Interviewer: The binder covers a mostly helical surface, mixing charged and aromatic side chains, on a Bacillus homeodomain phBC6A51-type domain-containing protein.

The target sequence is: MSKQLTPKQRDFVTESFYRKRTGESYISIAESFGIDRRTLFTYRNCEEGQQIEKELRQALIHQSYEAIMETVIDKARLGSFQHAKLFMQVTGKLKGDEIQVKQENNIKENGVSSDLLAEIDALLKG

The starting nanobody is: QVQLVETGGGLVQPGGSLRLSCTASGFIFDIPVWTWYRQAPGKQRELVAVIFKSDSYTNYTDSVRGRFTISRDNTKNMVYLQMNSLKPEDTAVYYCNVRADLSWGQGTQVTVSS

Predicted complex (target, then binder):
Amino acid sequence: MSKQLTPKQRDFVTESFYRKRTGESYISIAESFGIDRRTLFTYRNCEEGQQIEKELRQALIHQSYEAIMETVIDKARLGSFQHAKLFMQVTGKLKGDEIQVKQENNIKENGVSSDLLAEIDALLKG
Amino acid sequence: QVQLVETGGGLVQPGGSLRLSCTASGFIFDIPVWTWYRQAPGKQRELVAVIFKSDSYTNYTDSVRGRFTISRDNTKNMVYLQMNSLKPEDTAVYYCNVRADLSWGQGTQVTVSS
């Protein structure tokens, strides 16, 4: 009971999370809310505040993962062996040692082979 | 995705008043915090005022406290900034924001000059 945040205090934690990601200091953020930095720290570091930040961080990582993977897929489809290898490793289709031989051969002759591109296309459809 | 449109700027004499409005459009069903910022030429964007949905809690930067009033209309997804006793140092492009990591609107120019 004593560790529950009010709705306003939860909003302080949430907004401070996003503003911190733009490079703003916690002192400046707290001043803009009309509270001191130690009060904001208390809200952020109680159990509920930590849970809020954890959930926001997980959502941010998920968004970033999807944006990065879209770039990786795009570059792999344009012939980048390094991005094709990363995509195959992240999706669990290839162990690191296996892809190294393919990378050397493809890069020296034609970049990413048509067989590897077809495998990538199949994974994206499936 | 949220689009922000600021309106209500203009040219006004020192001591005058203006009321700025900002509309959020696109998919957004709850806005816990509205913020007004301003940016004068050659300066960094600075926070002017904030309003939270809970208790309609507000706060202001010291230079505008007592002269500016932020308010919100949750049914219209709008925020307002009533600016009274305007001074030349209030001259800036004013921007609203609903979440610090989202895109900014074009802003609305406020010019205070005799």

Numbering runs sequentially along each chain, without an antibody scheme. Where does the nanobody sit?

Designer: Its CDR2 lies against the target's Pro7 to Phe12 and Glu31 to Phe33, CDR1 meets Glu15, and CDR3 reaches Tyr18 and Arg19. The structures and binding effects are all computed rather than measured, and may be mistaken. Each round modifies the parent, the best design so far.

Interviewer: Should the binder substitutions valine 33 to alanine, aspartate 101 to serine and leucine 102 to glycine be avoided?

Designer: No, together they boost predicted binding, and this becomes the parent. In CDR1, Ala33 still meets the target's Glu15, while neighbouring Pro32 gains Asp11, Thr14 and Glu15. In CDR3, position 101 lets go of the target's Tyr18, and 102 has no steady contact either way. Smaller side chains may let CDR1 settle closer, though no single substitution can be credited.

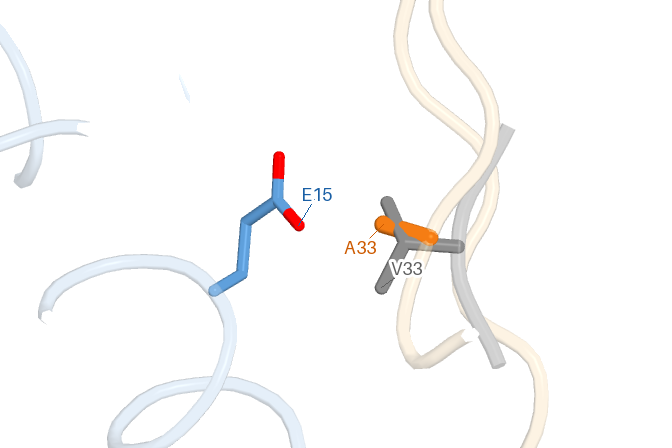
Valine 33 to alanine beside target Glu15, with the old side chain gray, the new one orange and target residues blue. These views use one predicted model apiece and draw its polar contacts as dashes; the discussion ignores those that don't recur across predictions.

Interviewer: With proline 32 to glycine and valine 50 to phenylalanine, is binding tightened or loosened?

Designer: Greatly loosened, by the look of the prediction, which finds no reliable placement. Glycine removes the ring that rested on the target's Asp11, Thr14 and Glu15. Phenylalanine adds bulk where CDR2's Val50 only grazed the target's Ser32. Either could be responsible.

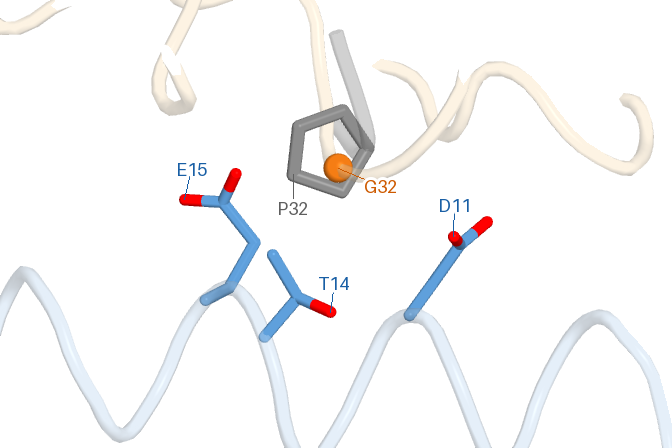
Proline 32 to glycine, with target Asp11, Thr14 and Glu15.

Interviewer: Say what alanine 33 to serine and aspartate 55 to glutamate do to the interaction.

Designer: They loosen it sharply in the model, leaving the binding position uncertain. Ala33 touched the target's Glu15, and CDR2's Asp55 its Lys8. Both substitutions are conservative, and the contacts don't explain so large a loss.

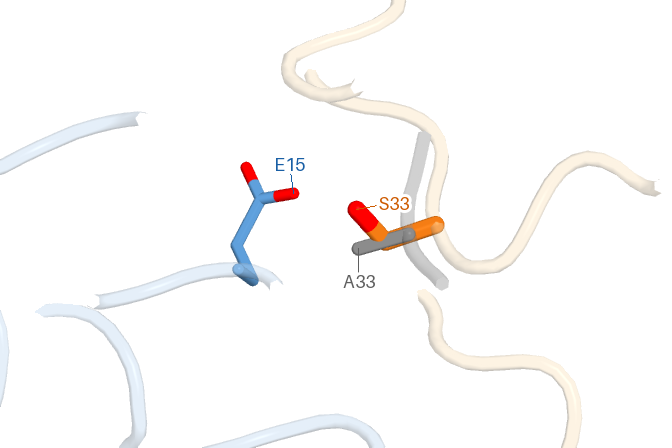
Alanine 33 to serine near target Glu15, overlaid on the parent's pose.

Interviewer: Does the variant with proline 32 to tryptophan and arginine 99 to alanine represent an improvement?

Designer: No, a predicted regression. Trp32 reaches the target's Tyr18 and hydrogen-bonds to Glu15, but gives up Asp11. CDR3's Ala99 keeps the Tyr18 contact. Elsewhere, the binder's Tyr37 gains a hydrogen bond to the target's Glu24, while Ala100 loses Arg19. New hydrogen bonds need not mean a better fit.

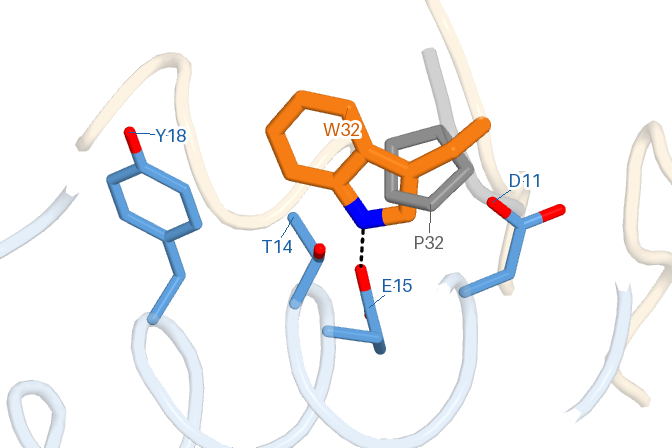
Proline 32 to tryptophan, with target Asp11, Thr14, Glu15 and Tyr18.

Interviewer: Should serine 54 to tyrosine with aspartate 55 to tyrosine be avoided?

Designer: Yes, predicted binding drops steeply, and no dependable pose emerges. The parent's Ser54, in CDR2, nestles against the target's Pro7 and Lys8, hydrogen-bonding to Pro7's backbone and to Asp11. Two large rings probably crowd that spot, and Asp55's negative charge beside Lys8 goes too.

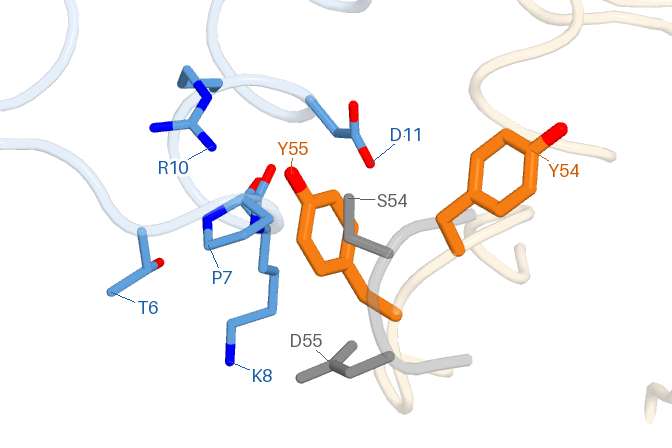
Serine 54 and aspartate 55 to tyrosine, overlaid on the parent's pose near target Pro7, Lys8 and Asp11.

Interviewer: Do phenylalanine 52 to serine, tyrosine 57 to isoleucine and asparagine 59 to lysine tighten or loosen binding?

Designer: They appear to loosen it severely, with no convincing complex predicted. All three lie in CDR2. Phe52 covered the target's Asp11, Phe12, Glu15 and Phe33. Tyr57 lay against Lys8 and Phe12 and hydrogen-bonded to Phe33's backbone, while Asn59 bonded to the backbone of Glu31 and Ser32. The variant probably sacrifices both aromatic packing and polar anchoring.

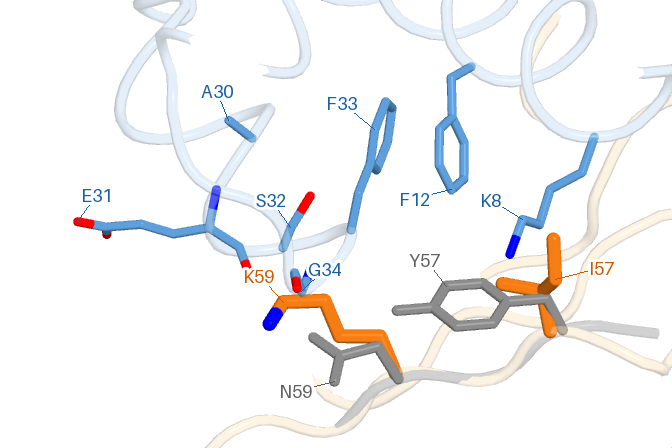
Tyrosine 57 to isoleucine and asparagine 59 to lysine, overlaid on the parent's pose near target Lys8, Phe12 and Glu31 to Phe33.

Interviewer: What do proline 32 to valine and arginine 99 to asparagine do to the interaction?

Designer: They tighten it in the prediction, giving a new parent. Val32 keeps the target's Asp11 and Thr14 but drops Glu15, and Asn99 still touches Tyr18. Valine may suit the helix surface, or losing arginine may ease repulsion near the target's Arg19. The contacts alone don't explain the gain.

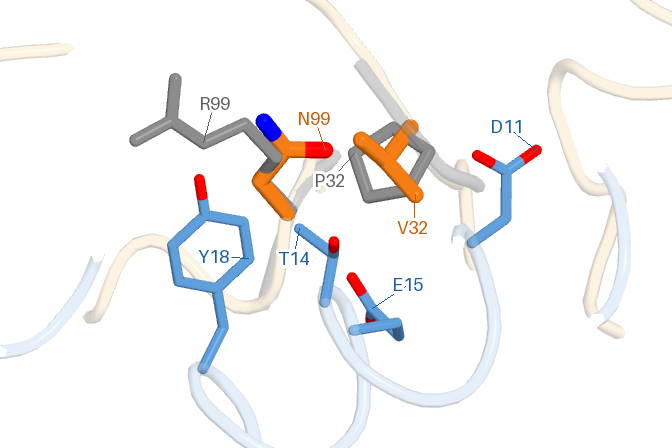
Proline 32 to valine and arginine 99 to asparagine, with target Asp11, Thr14, Glu15 and Tyr18.

Interviewer: Is phenylalanine 52 to tyrosine with tyrosine 57 to glutamate an improvement?

Designer: No, a large computed regression, without a trustworthy pose. Position 52 gains a hydroxyl near the target's Phe12 and Phe33, and 57 swaps a ring for a charge. Glutamate might pair with the target's Lys8, but seems a poor partner for Phe12.

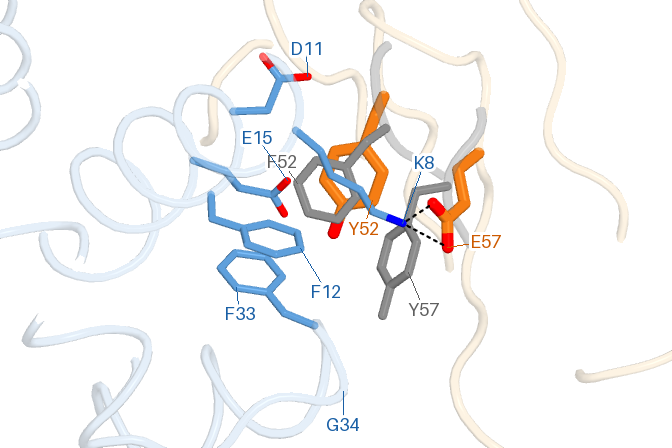
Phenylalanine 52 to tyrosine and tyrosine 57 to glutamate, with target Lys8, Asp11, Phe12, Glu15 and Phe33.

Interviewer: Should one avoid serine 54 to arginine with asparagine 59 to aspartate?

Designer: Yes, modelled binding falls heavily, and the placement is unresolved. Arginine could attract the target's Asp11, but may not fit serine's niche. Aspartate lacks asparagine's side-chain hydrogen-bond donor, which may matter against the backbone of the target's Glu31 and Ser32.

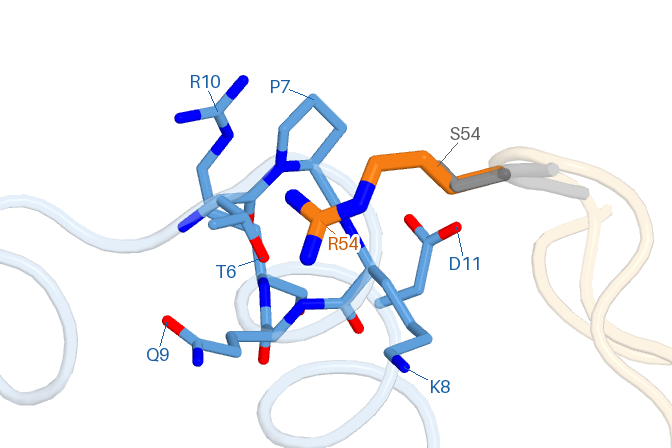
Serine 54 to arginine near target Pro7, Lys8 and Asp11, overlaid on the parent's pose.

Interviewer: With phenylalanine 27 to valine, phenylalanine 52 to glycine and alanine 100 to valine, is binding tighter or looser?

Designer: Much looser, it seems, as the model cannot settle on a pose. CDR1's Phe27 had no steady target contact. Glycine strips away Phe52's broad contact surface, and valine adds branching against the target's Tyr18 and Arg19. The missing Phe52 ring is a plausible but unisolated cause.

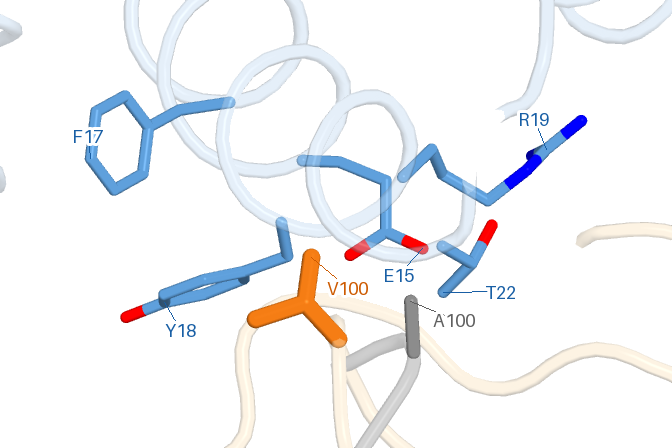
Alanine 100 to valine near target Glu15, Tyr18 and Arg19, overlaid on the parent's pose.

Interviewer: Say what phenylalanine 52 to leucine and asparagine 59 to valine do.

Designer: They are expected to weaken the interaction greatly, and no credible arrangement appears. Leucine stays hydrophobic but offers no flat ring to the target's Phe12 and Phe33. Valine's side chain cannot replace Asn59's hydrogen bonds. Hydrophobicity alone seems insufficient for this pair.

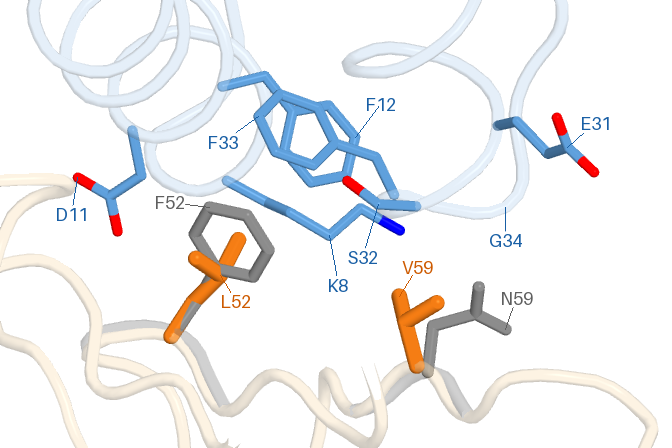
Asparagine 59 to valine and phenylalanine 52 to leucine, overlaid on the parent's pose near target Phe12 and Glu31 to Phe33.

Interviewer: Does phenylalanine 52 to tyrosine with serine 54 to glutamine improve binding?

Designer: No, it is predicted to be far weaker, with the pose in doubt. Glutamine can hydrogen-bond, but may be too long to copy serine's bonds to the target's Pro7 and Asp11. Tyr52 again comes with another substitution, so its own effect remains unknown.

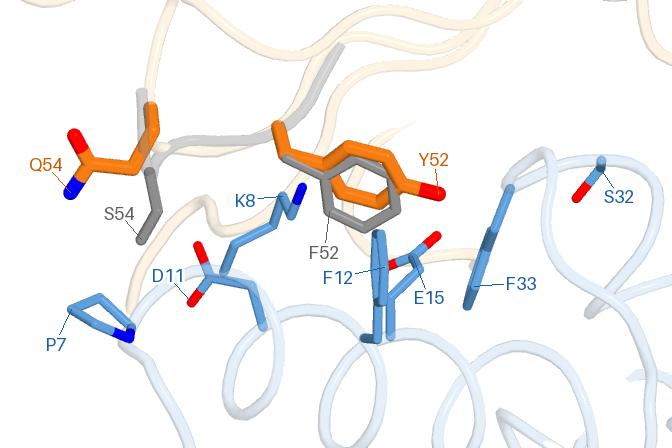
Phenylalanine 52 to tyrosine and serine 54 to glutamine, overlaid on the parent's pose near target Pro7, Asp11, Phe12 and Phe33.

Interviewer: Are phenylalanine 27 to arginine and asparagine 99 to phenylalanine best avoided?

Designer: Yes, computed binding drops a long way. Phe99 leaves the target's Tyr18 for Glu15, Arg19 and Thr22, while the binder's Asn59 stops resting against Ser32. The ring may nudge the binder out of place. Position 27 still has no steady target contact, but arginine there could disturb CDR1's shape.

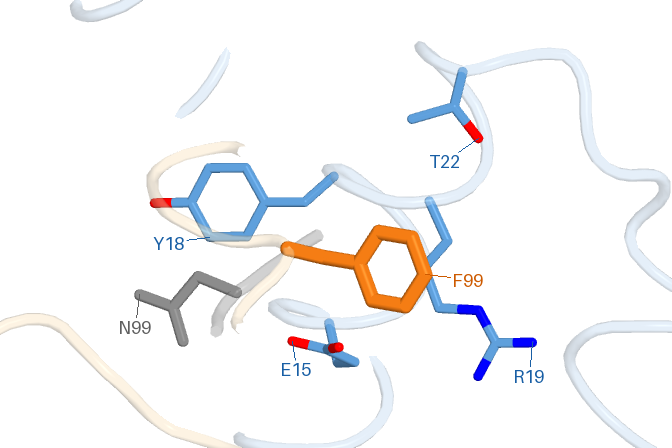
Asparagine 99 to phenylalanine, with target Glu15, Tyr18, Arg19 and Thr22.

Interviewer: Is binding tightened or loosened by tyrosine 57 to arginine and alanine 100 to serine?

Designer: Strongly loosened, going by the prediction, which yields no clear docking position. Arginine puts a positive charge where a ring lay against the target's Lys8, inviting repulsion. Serine adds polarity where alanine met Tyr18 and Arg19, and may contribute.

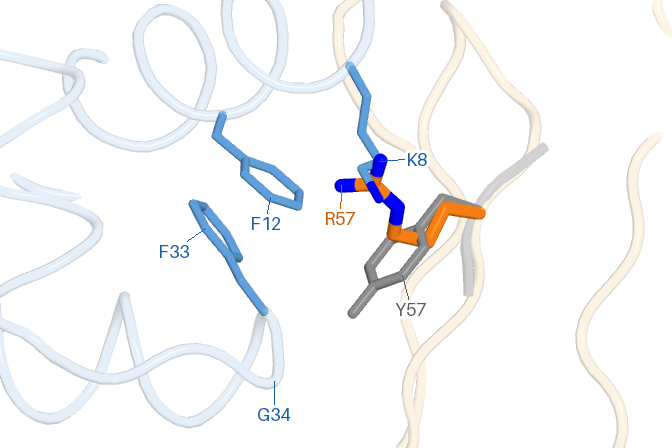
Tyrosine 57 to arginine near target Lys8, Phe12 and Phe33, overlaid on the parent's pose.

Interviewer: What about lysine 53 to serine, tyrosine 57 to phenylalanine and alanine 100 to glycine?

Designer: The modelled interaction loosens drastically, and its geometry is unclear. Phenylalanine lacks the hydroxyl that likely bonds to the backbone of the target's Phe33. CDR2's Lys53 only brushed Asp11, though its charge may have helped, and glycine removes the methyl facing Tyr18 and Arg19. These losses can't be separated.

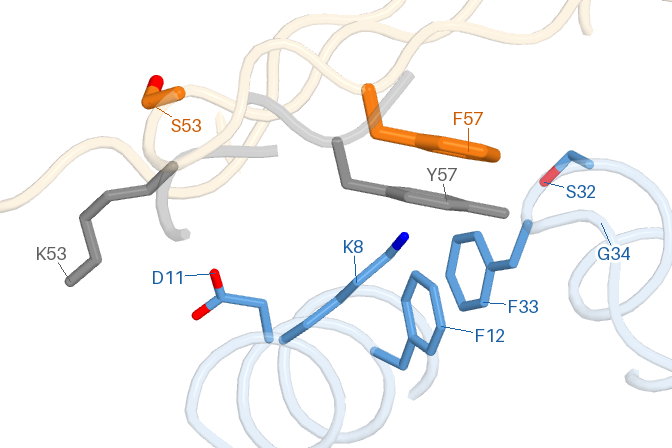
Tyrosine 57 to phenylalanine and lysine 53 to serine, with target Lys8, Asp11, Phe12 and Phe33.

Interviewer: Does phenylalanine 52 to glycine with asparagine 59 to histidine represent an improvement?

Designer: No, a major predicted regression, in a different pose. Gly52 has no steady contact. His59 leaves the target's Glu31 to Phe33 for Asp11, Thr14 and Glu15, hydrogen-bonding to Glu15. That suggests the original pair helps set the binder's orientation.

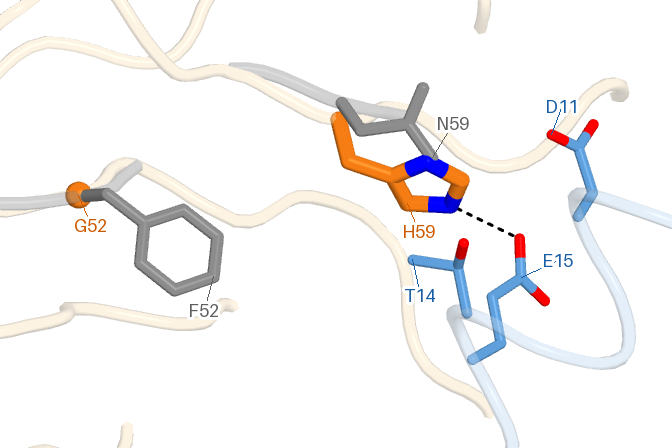
Asparagine 59 to histidine and phenylalanine 52 to glycine, with the parent overlaid on the new pose near target Asp11, Thr14 and Glu15.

Interviewer: Which design comes out best overall?

Designer: The parent carrying Val32, Ala33, Asn99, Ser101 and Gly102. Its predicted binding is far better than the starting nanobody's, though the modelled interface is only moderately certain.

Its sequence is: QVQLVETGGGLVQPGGSLRLSCTASGFIFDIVAWTWYRQAPGKQRELVAVIFKSDSYTNYTDSVRGRFTISRDNTKNMVYLQMNSLKPEDTAVYYCNVNASGSWGQGTQVTVSS

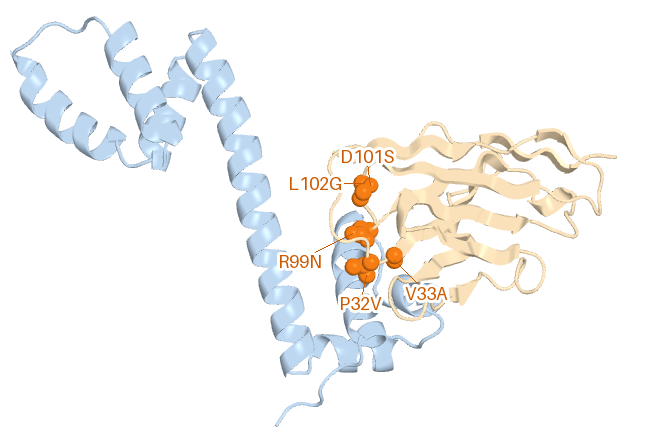
The final complex, with the target pale blue, the binder pale orange and side chains that differ from the start as orange spheres.

Interviewer: What does this target want from a binder?

Designer: The predictions favor keeping CDR2 intact: Phe52's ring against the target's Phe12 and Phe33, a small hydrogen-bonding Ser54 at Pro7 and Asp11, and Tyr57 and Asn59 bonding to the backbone from Glu31 to Phe33. Around that core, they favor compact side chains: Val32 and Ala33 along the target's Asp11, Thr14 and Glu15, Asn99 at Tyr18, and Ala100 at Tyr18 and Arg19. They disfavor bulk at binder positions 32, 54 and 99, losing the rings at 52 and 57, and replacing Asn59. Since substitutions always come in groups, each preference is an inference.